The target is an N-acetyltransferase domain-containing protein from Flavobacteriales.

Target sequence: MVIKISDFKEKDFSSVKNLLIDGFSKNFDNDINLNFINDQSNFGFVAVNNETIIGFASIHIIEKLNRRSCLIEDVVVDKNERGKGIGKLLIEHLINFSKSKSCDKIILNSKESNIPFYNKLGFVQNEIQMIIRN

Starting minibinder sequence: MEKLENVTEARIRHLDEGRPPKIFLIADGHSYLVPIDFPVEPDQEEIPKDKAVATAREARAAQQ

A model of the two together, with the target as the first chain:
Amino acid sequence: MVIKISDFKEKDFSSVKNLLIDGFSKNFDNDINLNFINDQSNFGFVAVNNETIIGFASIHIIEKLNRRSCLIEDVVVDKNERGKGIGKLLIEHLINFSKSKSCDKIILNSKESNIPFYNKLGFVQNEIQMIIRN
Amino acid sequence: MEKLENVTEARIRHLDEGRPPKIFLIADGHSYLVPIDFPVEPDQEEIPKDKAVATAREARAAQQ
Repeated sequence: MVIKISDFKEKDFSSVKNLLIDGFSKNFDNDINLNFINDQSNFGFVAVNNETIIGFASIHIIEKLNRRSCLIEDVVVDKNERGKGIGKLLIEHLINFSKSKSCDKIILNSKESNIPFYNKLGFVQNEIQMIIRN
Repeated sequence: MEKLENVTEARIRHLDEGRPPKIFLIADGHSYLVPIDFPVEPDQEEIPKDKAVATAREARAAQQ
């Protein structure tokens, strides 16, 4: 089976939402955020097998005072399609995309169990995420 | 139909033990992962771009 990485489009939302719920939690059961679609700094990508969406990731351009960085979010692969190189394909696509946008670094937040996966892709552990919930 | 005309990268990707290798292909701004049905040496990482494209087209046709 041939897997293709394509741009996320609004029509893909229902399929991607299901992946997010299955991969993370019911907290992802929300309507689409149209600001994601309408903001030219947000980019989504889907992994497709024969028209079926089996993975997703987003990358967000962050304009800082004197540099451009990017943030990867919502990396998810259909649980029945894991171990087939799809996650690596998604992240490699995003790494190439970041170069095309002249980003000086790529940021993501990883669960401890996923650190070896990202290390093999060239990421290094750097800082600790701090959050406050509203 | 996928055109696969502007190929900028093609290489053999070896996966974890017990999994067959695949082709990683970038064409027309898209990234592809393509199954291989021919023998590949364990240390082989290169593949001619025209062969990678032909393999991708054959794999897509077989899915129909």

Every structure and every effect on binding described here is a computer prediction, not a measurement.

## Trial 1: Leu33Val

Q: Leu33, in the binder's third strand, pairs its backbone with the target's Ile3 and rests against Ile3, Gly85 and Leu89. Is the Leu33Val variant predicted to retain less affinity than the starting design?

A: Yes, far less. The variant cannot be placed on the target with any certainty, so there are no new contacts to inspect. Valine is shorter and branches next to the backbone, and it may fail to reach the surface that leucine covers. The starting design remains the current lead.

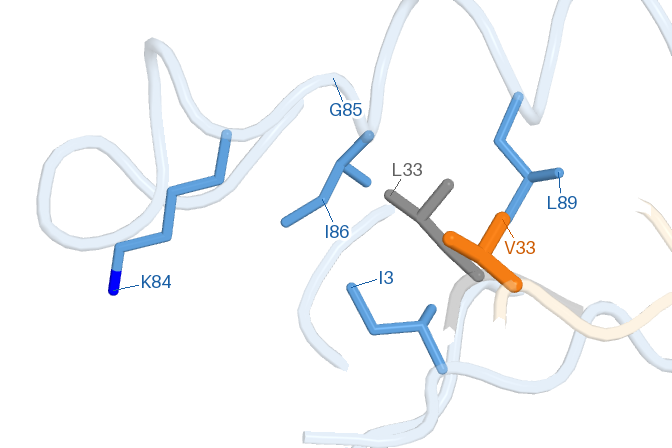
Leu33Val, with the old side chain in gray, the new one in orange, and target residues including Ile3, Gly85 and Leu89 in blue. In every panel, a dashed line is a polar contact in that particular model; only those that persist from model to model count as bonds in the text.

## Trial 2: Arg19Ser and Leu33Asn

Q: The binder's loop residue Arg19 hydrogen-bonds to the backbone of target Gly83, while Leu33 covers target Ile3, Gly85 and Leu89. Should Arg19Ser with Leu33Asn count as a predicted gain in binding?

A: No, the computed effect is about neutral, and neither is kept. Ser19 only grazes Gly83. Asn33 keeps the backbone pairing and the Leu89 contact, and hydrogen-bonds to the backbone of Gly85. That bond may make up for lost hydrophobic contact, though the two substitutions cannot be separated here.

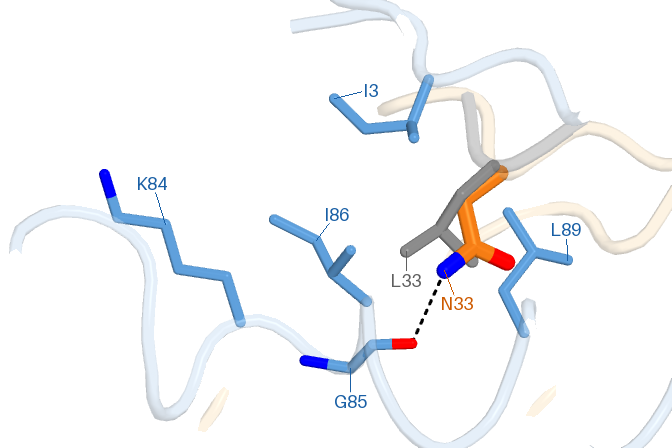
Leu33Asn beside the target's Ile3, Gly85 and Leu89.

## Trial 3: Arg60Ile

Q: Arg60, in the binder's helix, lies against the target's Val2. Would you expect Arg60Ile to loosen the binder's hold?

A: No, the modelled hold becomes much tighter. Ile60 meets the same valine, and binder Gln63 now touches it too. A compact hydrophobic side chain probably suits this nonpolar partner better than a long, flexible, charged one. This variant becomes the current lead.

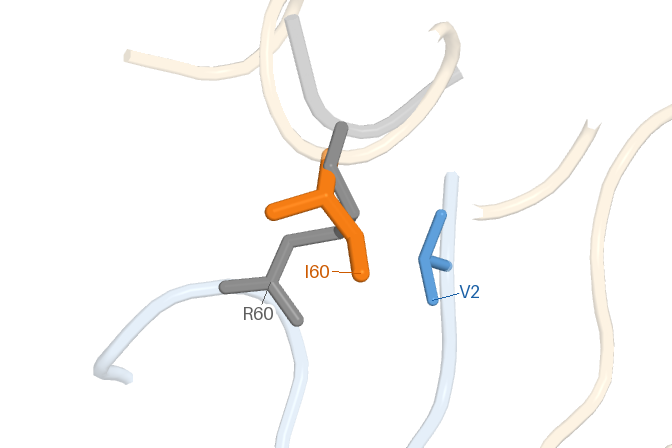
Arg60Ile next to the target's Val2.

## Trial 4: His30Tyr

Q: His30, in the binder's third strand, contacts the target's Lys4 and Ser6 and hydrogen-bonds to the backbone of Ile5 between them. If His30Tyr is introduced, is binding predicted to drop?

A: No, it is predicted to stay about level. Tyr30 loses the hydrogen bond but still covers Lys4 and Ser6, suggesting that a ring lying across them can be enough. The current lead keeps histidine.

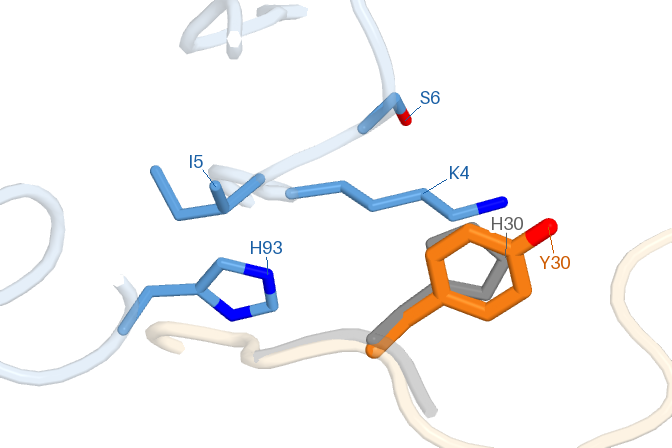
His30Tyr with the target's Lys4, Ile5, Ser6 and His93.

## Trial 5: Glu2Asp and Arg19Gln

Q: In the binder's loops, Glu2 forms a salt bridge with target Lys4, and Arg19 bonds to the backbone of target Gly83. Is the predicted effect of Glu2Asp with Arg19Gln enhancing, neutral or detrimental?

A: Enhancing, and both join the current lead. Asp2 keeps the salt bridge, Gln19 merely brushes the target's Gly83 and Lys84, and binder Gln63 reaches target Asn50. Removing a positive charge near Lys84 may help, as may a shorter, less mobile acid, but neither substitution can be credited alone.

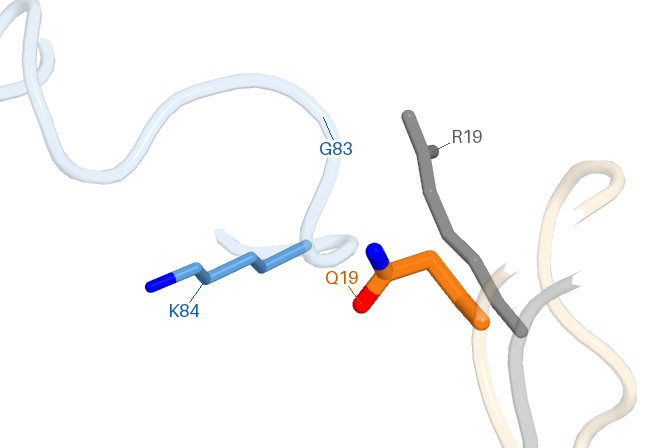
Arg19Gln near the target's Gly83 and Lys84.

## Trial 6: Tyr32Ile

Q: Tyr32, in the binder's third strand, leans on the target's Lys4. Does the Tyr32Ile variant have less computed affinity than the current lead?

A: Yes, much less, so tyrosine stays. Ile32 still touches Lys4, and binder Gln63 gains a hydrogen bond to target Asn49, so the contacts do not explain the loss. One possibility is that a broad aromatic face supports lysine's long side chain better than isoleucine can.

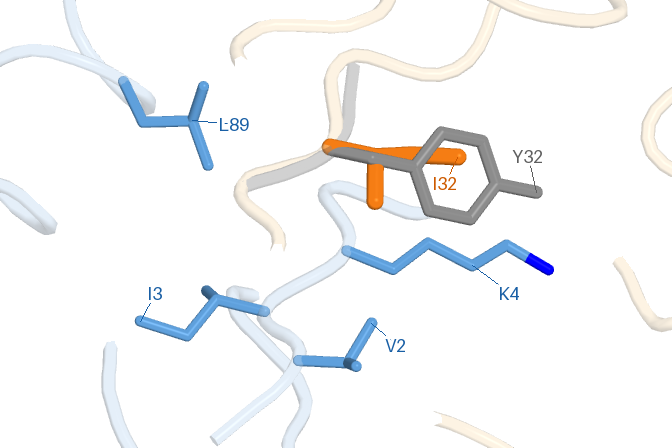
Tyr32Ile alongside the target's Val2, Ile3 and Lys4.

## Trial 7: Gln19Asn and His30Gln

Q: Binder Gln19 skims the target's Gly83 and Lys84, and binder His30 engages the target's Lys4, Ile5 and Ser6. Should Gln19Asn with His30Gln be considered a predicted gain-of-binding variant?

A: No, it loses binding in the model and is set aside. Asn19 hydrogen-bonds to the Gly83 backbone, while Gln30 holds on to Lys4 only. Since tyrosine manages without the Ile5 bond, losing the ring and its Ser6 contact is a plausible cause, though not an isolated one.

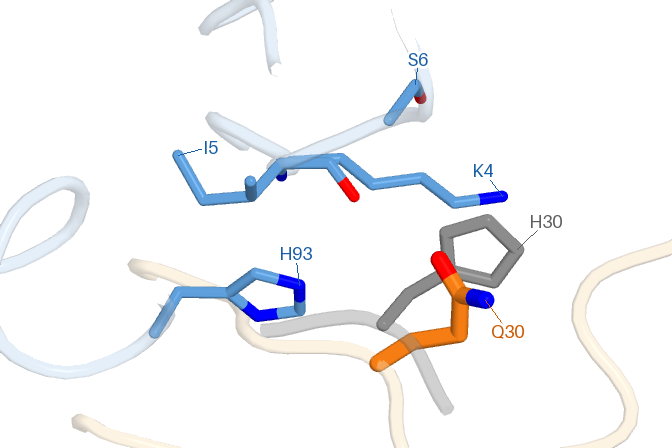
His30Gln beside the target's Lys4, Ile5 and Ser6.

## Trial 8: Arg13Lys and Gln19Leu

Q: Arg13, in the binder's first strand, forms a salt bridge with target Glu92 but also presses against target Lys88, another positive charge. Binder Gln19 hardly reaches target Gly83 and Lys84. Would you expect Arg13Lys with Gln19Leu to loosen the hold?

A: No, the predicted hold is essentially unchanged, and neither is adopted. Lys13 keeps the salt bridge and no longer meets Lys88, so reduced repulsion may offset reduced packing. Leu19 is as loosely engaged as the glutamine.

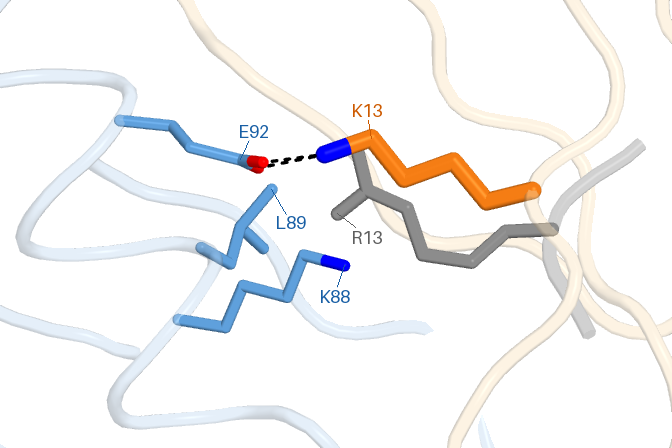
Arg13Lys facing the target's Lys88, Leu89 and Glu92.

## Trial 9: Arg13Trp

Q: Binder Arg13 still sits by the attractive Glu92 and the repulsive Lys88 of the target's helix. Suppose Arg13Trp is introduced: is binding predicted to drop?

A: No, it is predicted to rise, and Trp13 enters the current lead. Its rings spread over the target's Lys88, Leu89 and Glu92. Elsewhere, binder Leu15 meets target Gly85, and binder Asp16 forms a salt bridge with target Lys120. Broad packing without charge repulsion seems to outweigh the lost bridge to Glu92. Even charged residues have nonpolar stems on which a ring can rest.

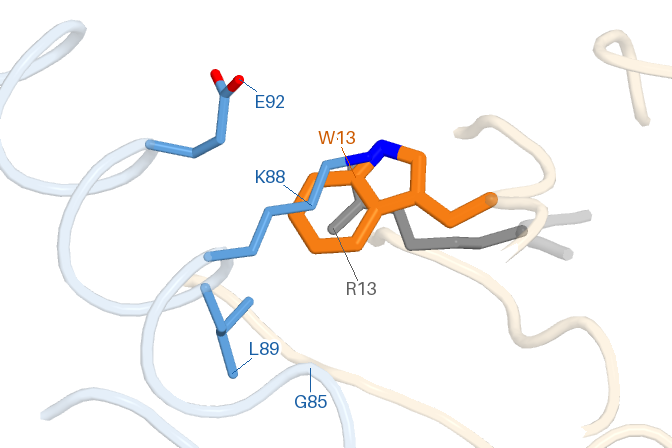
Arg13Trp with the target's Gly85, Lys88, Leu89 and Glu92.

## Trial 10: Trp13Phe and Ala59Val

Q: Binder Trp13 spans target Lys88, Leu89 and Glu92, while Ala59, in the binder's helix, just grazes target Val2. Does Trp13Phe with Ala59Val enhance predicted affinity, leave it alone or harm it?

A: It harms it, and both are dropped. Val59 makes contact with the target's Met1 and Val2, but Phe13 reaches only Lys88 and Glu92. The smaller ring's loss of Leu89 may be responsible, although other contacts shift too and the valine could share the blame.

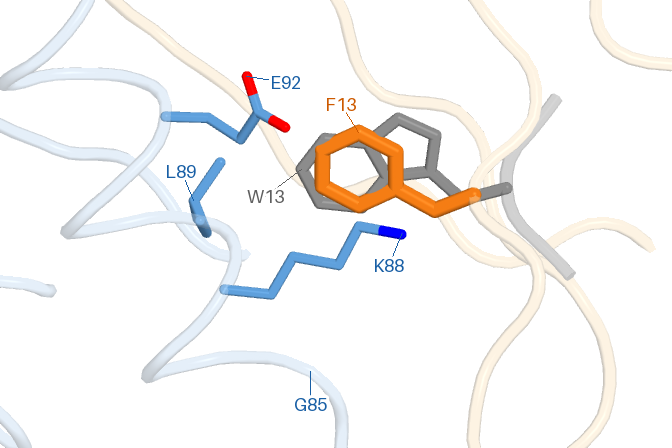
Trp13Phe opposite the target's Lys88, Leu89 and Glu92.

## Trial 11: Trp13Tyr

Q: The binder's Trp13 reaches the hydrophobic Leu89 of the target as well as Lys88 and Glu92. Is computed binding preserved, improved or reduced following Trp13Tyr?

A: Greatly reduced, so tryptophan stays. Tyr13 touches Lys88 and hydrogen-bonds to Glu92, which also regains a salt bridge with binder Arg11. Like phenylalanine, however, tyrosine misses Leu89. The added polar contacts apparently cannot replace the coverage of the larger ring system.

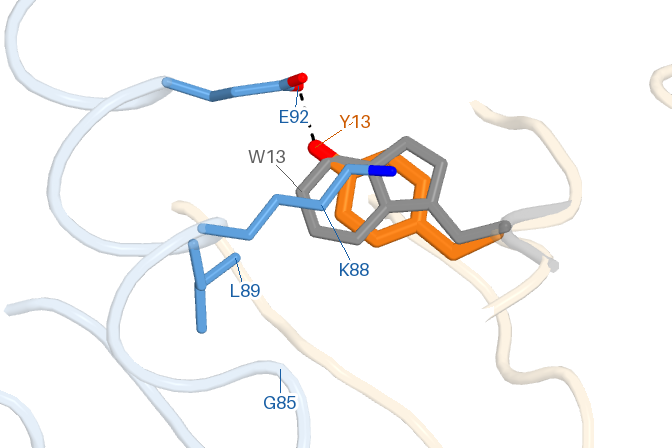
Trp13Tyr near the target's Lys88, Leu89 and Glu92.

## Trial 12: Gln19Glu

Q: In the current lead, Gln19 now rests against the target's Gly83 and Lys84. Does Gln19Glu preserve, improve or reduce predicted binding?

A: It roughly preserves it, and glutamine is retained. Glu19 touches Lys84 but leaves Gly83. Despite the opposite charges, no salt bridge appears, perhaps because water competes well for charged groups on these loops.

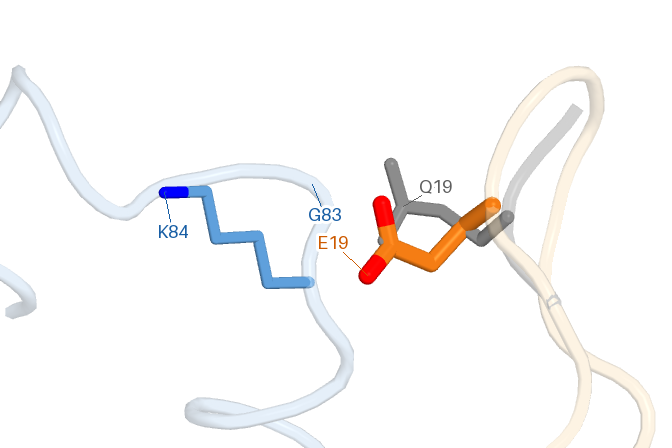
Gln19Glu beside the target's Gly83 and Lys84.

## Trial 13: Asp2Pro and Phe24Ala

Q: Binder Asp2 forms a salt bridge with target Lys4, and Phe24, in the binder's second strand, sits against target Leu89 and Glu92. Is a variant with Asp2Pro and Phe24Ala expected to retain less affinity than the current lead?

A: Yes, it is expected to retain less and is not carried forward. Neither new residue keeps a lasting contact with the target. A charge pair and an aromatic contact disappear together, and either or both could account for the decline.

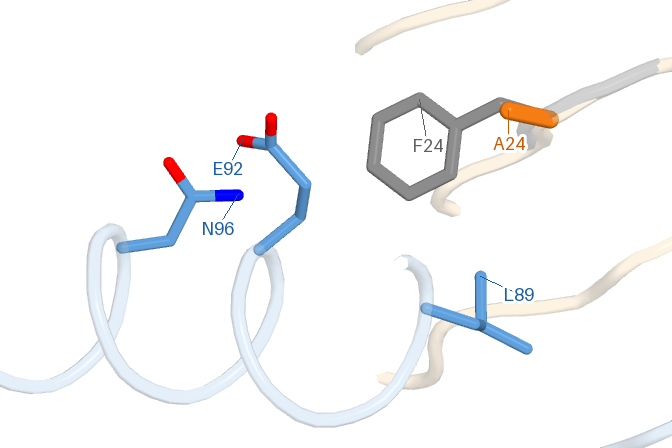
Phe24Ala with the target's Leu89, Glu92 and Asn96.

## Trial 14: Leu15Ala

Q: Leu15, in a binder loop, lies over the target's Gly85. Should Leu15Ala be considered a predicted gain in binding?

A: No, the model shows a large loss, and leucine stays. Ala15 has no consistent contact with the target. Binder Trp13 now touches Gly85 and gives up target Leu89 and Glu92. This suggests that leucine both covers the glycine and helps keep the tryptophan in position.

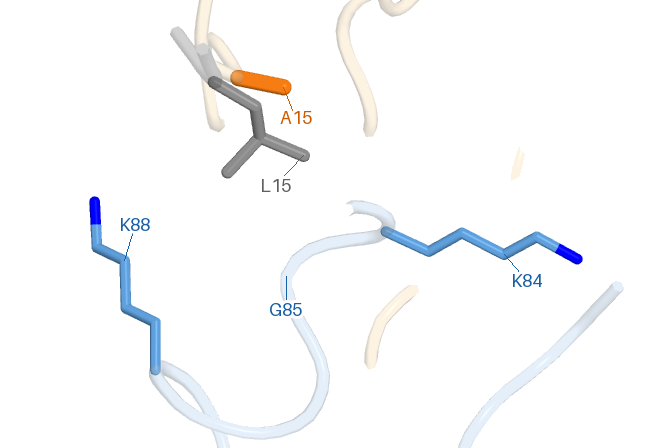
Leu15Ala near the target's Lys84, Gly85 and Lys88.

## Trial 15: Leu33Ile

Q: Binder Leu33 pairs its backbone with target Ile3 and contacts target Gly85 and Leu89. Would you expect Leu33Ile to loosen the hold?

A: Yes, the computed hold loosens, and the current lead stands. Ile33 keeps the pairing and touches Ile3 and Leu89, but no longer Gly85. Isoleucine matches leucine in size yet branches next to the backbone, as valine does, so shape appears to matter here.

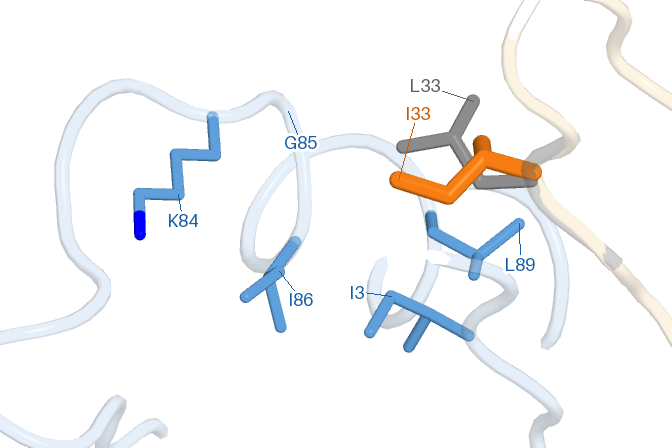
Leu33Ile among the target's Ile3, Gly85 and Leu89.

## Trial 16: Leu15Phe

Q: The binder's Leu15 has Gly85 as its partner on the target. With Leu15Phe in place, is binding predicted to drop?

A: No, it is predicted to stay roughly level. Phe15 still covers Gly85. Glycine has no side chain and leaves room for a bulky neighbour, a role that leucine and phenylalanine both seem able to fill. The current lead keeps leucine.

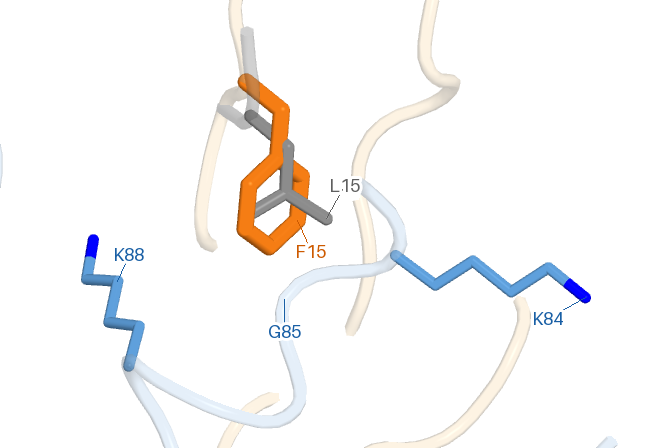
Leu15Phe alongside the target's Lys84, Gly85 and Lys88.

## Trial 17: Leu33Asp

Q: Binder Leu33 presents a nonpolar side chain to the target's Gly85 and Leu89. Would you classify the predicted effect of Leu33Asp as enhancing, neutral or detrimental?

A: Strongly detrimental, and it is discarded. Asp33 stays paired with target Ile3 and touches Leu89, but both it and binder Leu15 lose Gly85. Unlike the similarly shaped asparagine, aspartate makes no hydrogen bond to that glycine, and its charge is probably costly beside hydrophobic residues.

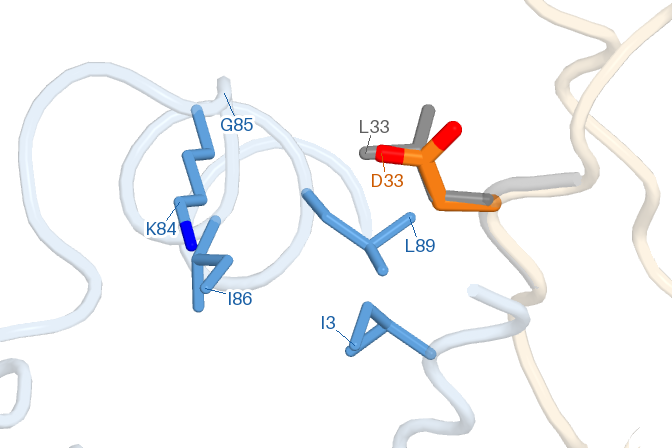
Leu33Asp next to the target's Ile3, Gly85 and Leu89.

## Trial 18: Gln19Asn

Q: Binder Gln19 touches the target's Gly83 and Lys84. Is modelled binding preserved, improved or reduced following Gln19Asn alone?

A: About preserved, and glutamine stays. Asn19 hydrogen-bonds to the Gly83 backbone, while binder Lys22 loses its bond to the Lys84 backbone, possibly an even trade. This points toward His30Gln as the cause of the loss in trial 7, although the current lead has changed since then.

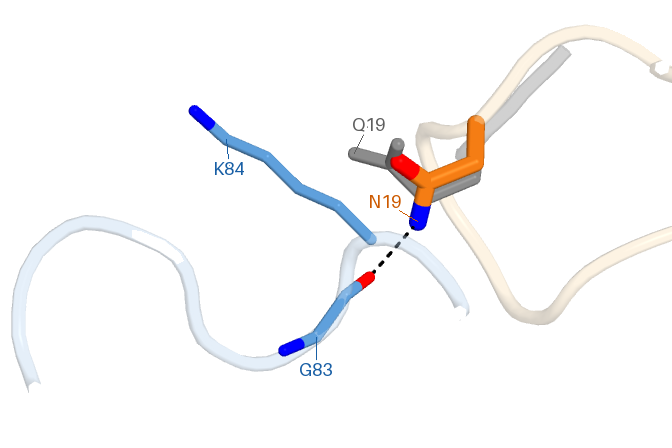
Gln19Asn with the target's Gly83 and Lys84.

## What this target wants

The best design is the one from trial 9. It carries Glu2Asp, Arg13Trp, Arg19Gln and Arg60Ile, has a confidently modelled interface, and is predicted to bind far better than the starting design.

Final sequence: MDKLENVTEARIWHLDEGQPPKIFLIADGHSYLVPIDFPVEPDQEEIPKDKAVATAREAIAAQQ

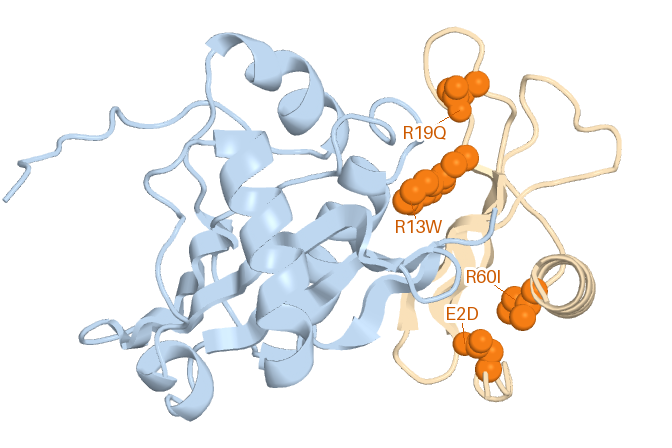
The whole final complex, with the target in pale blue, the binder in pale orange and the side chains that differ from the start as orange spheres.

The predictions favor a binder strand that pairs with the target's own, through backbone bonds from binder Ser31 to target Ile5 and from binder Leu33 to target Ile3. Along that binder strand they favor a ring at position 30, tyrosine over isoleucine at 32, and a side chain at 33 that reaches target Gly85. Leucine does this, and asparagine appears tolerated in a paired substitution, while valine, isoleucine and aspartate all lower predicted binding.

Against the target's helix, the predictions favor tryptophan at binder position 13, reaching target Leu89, with a bulky hydrophobic residue at 15 over target Gly85. They argue against a smaller ring at 13 or alanine at 15. At binder position 60, they strongly prefer isoleucine to arginine beside target Val2.

An acid at binder position 2 and phenylalanine at 24 look worth keeping, though their removal is only tested together. Binder position 19 accepts varied side chains with little predicted change. Overall, the predictions reward well-fitted nonpolar and aromatic contact more reliably than an extra hydrogen bond or salt bridge.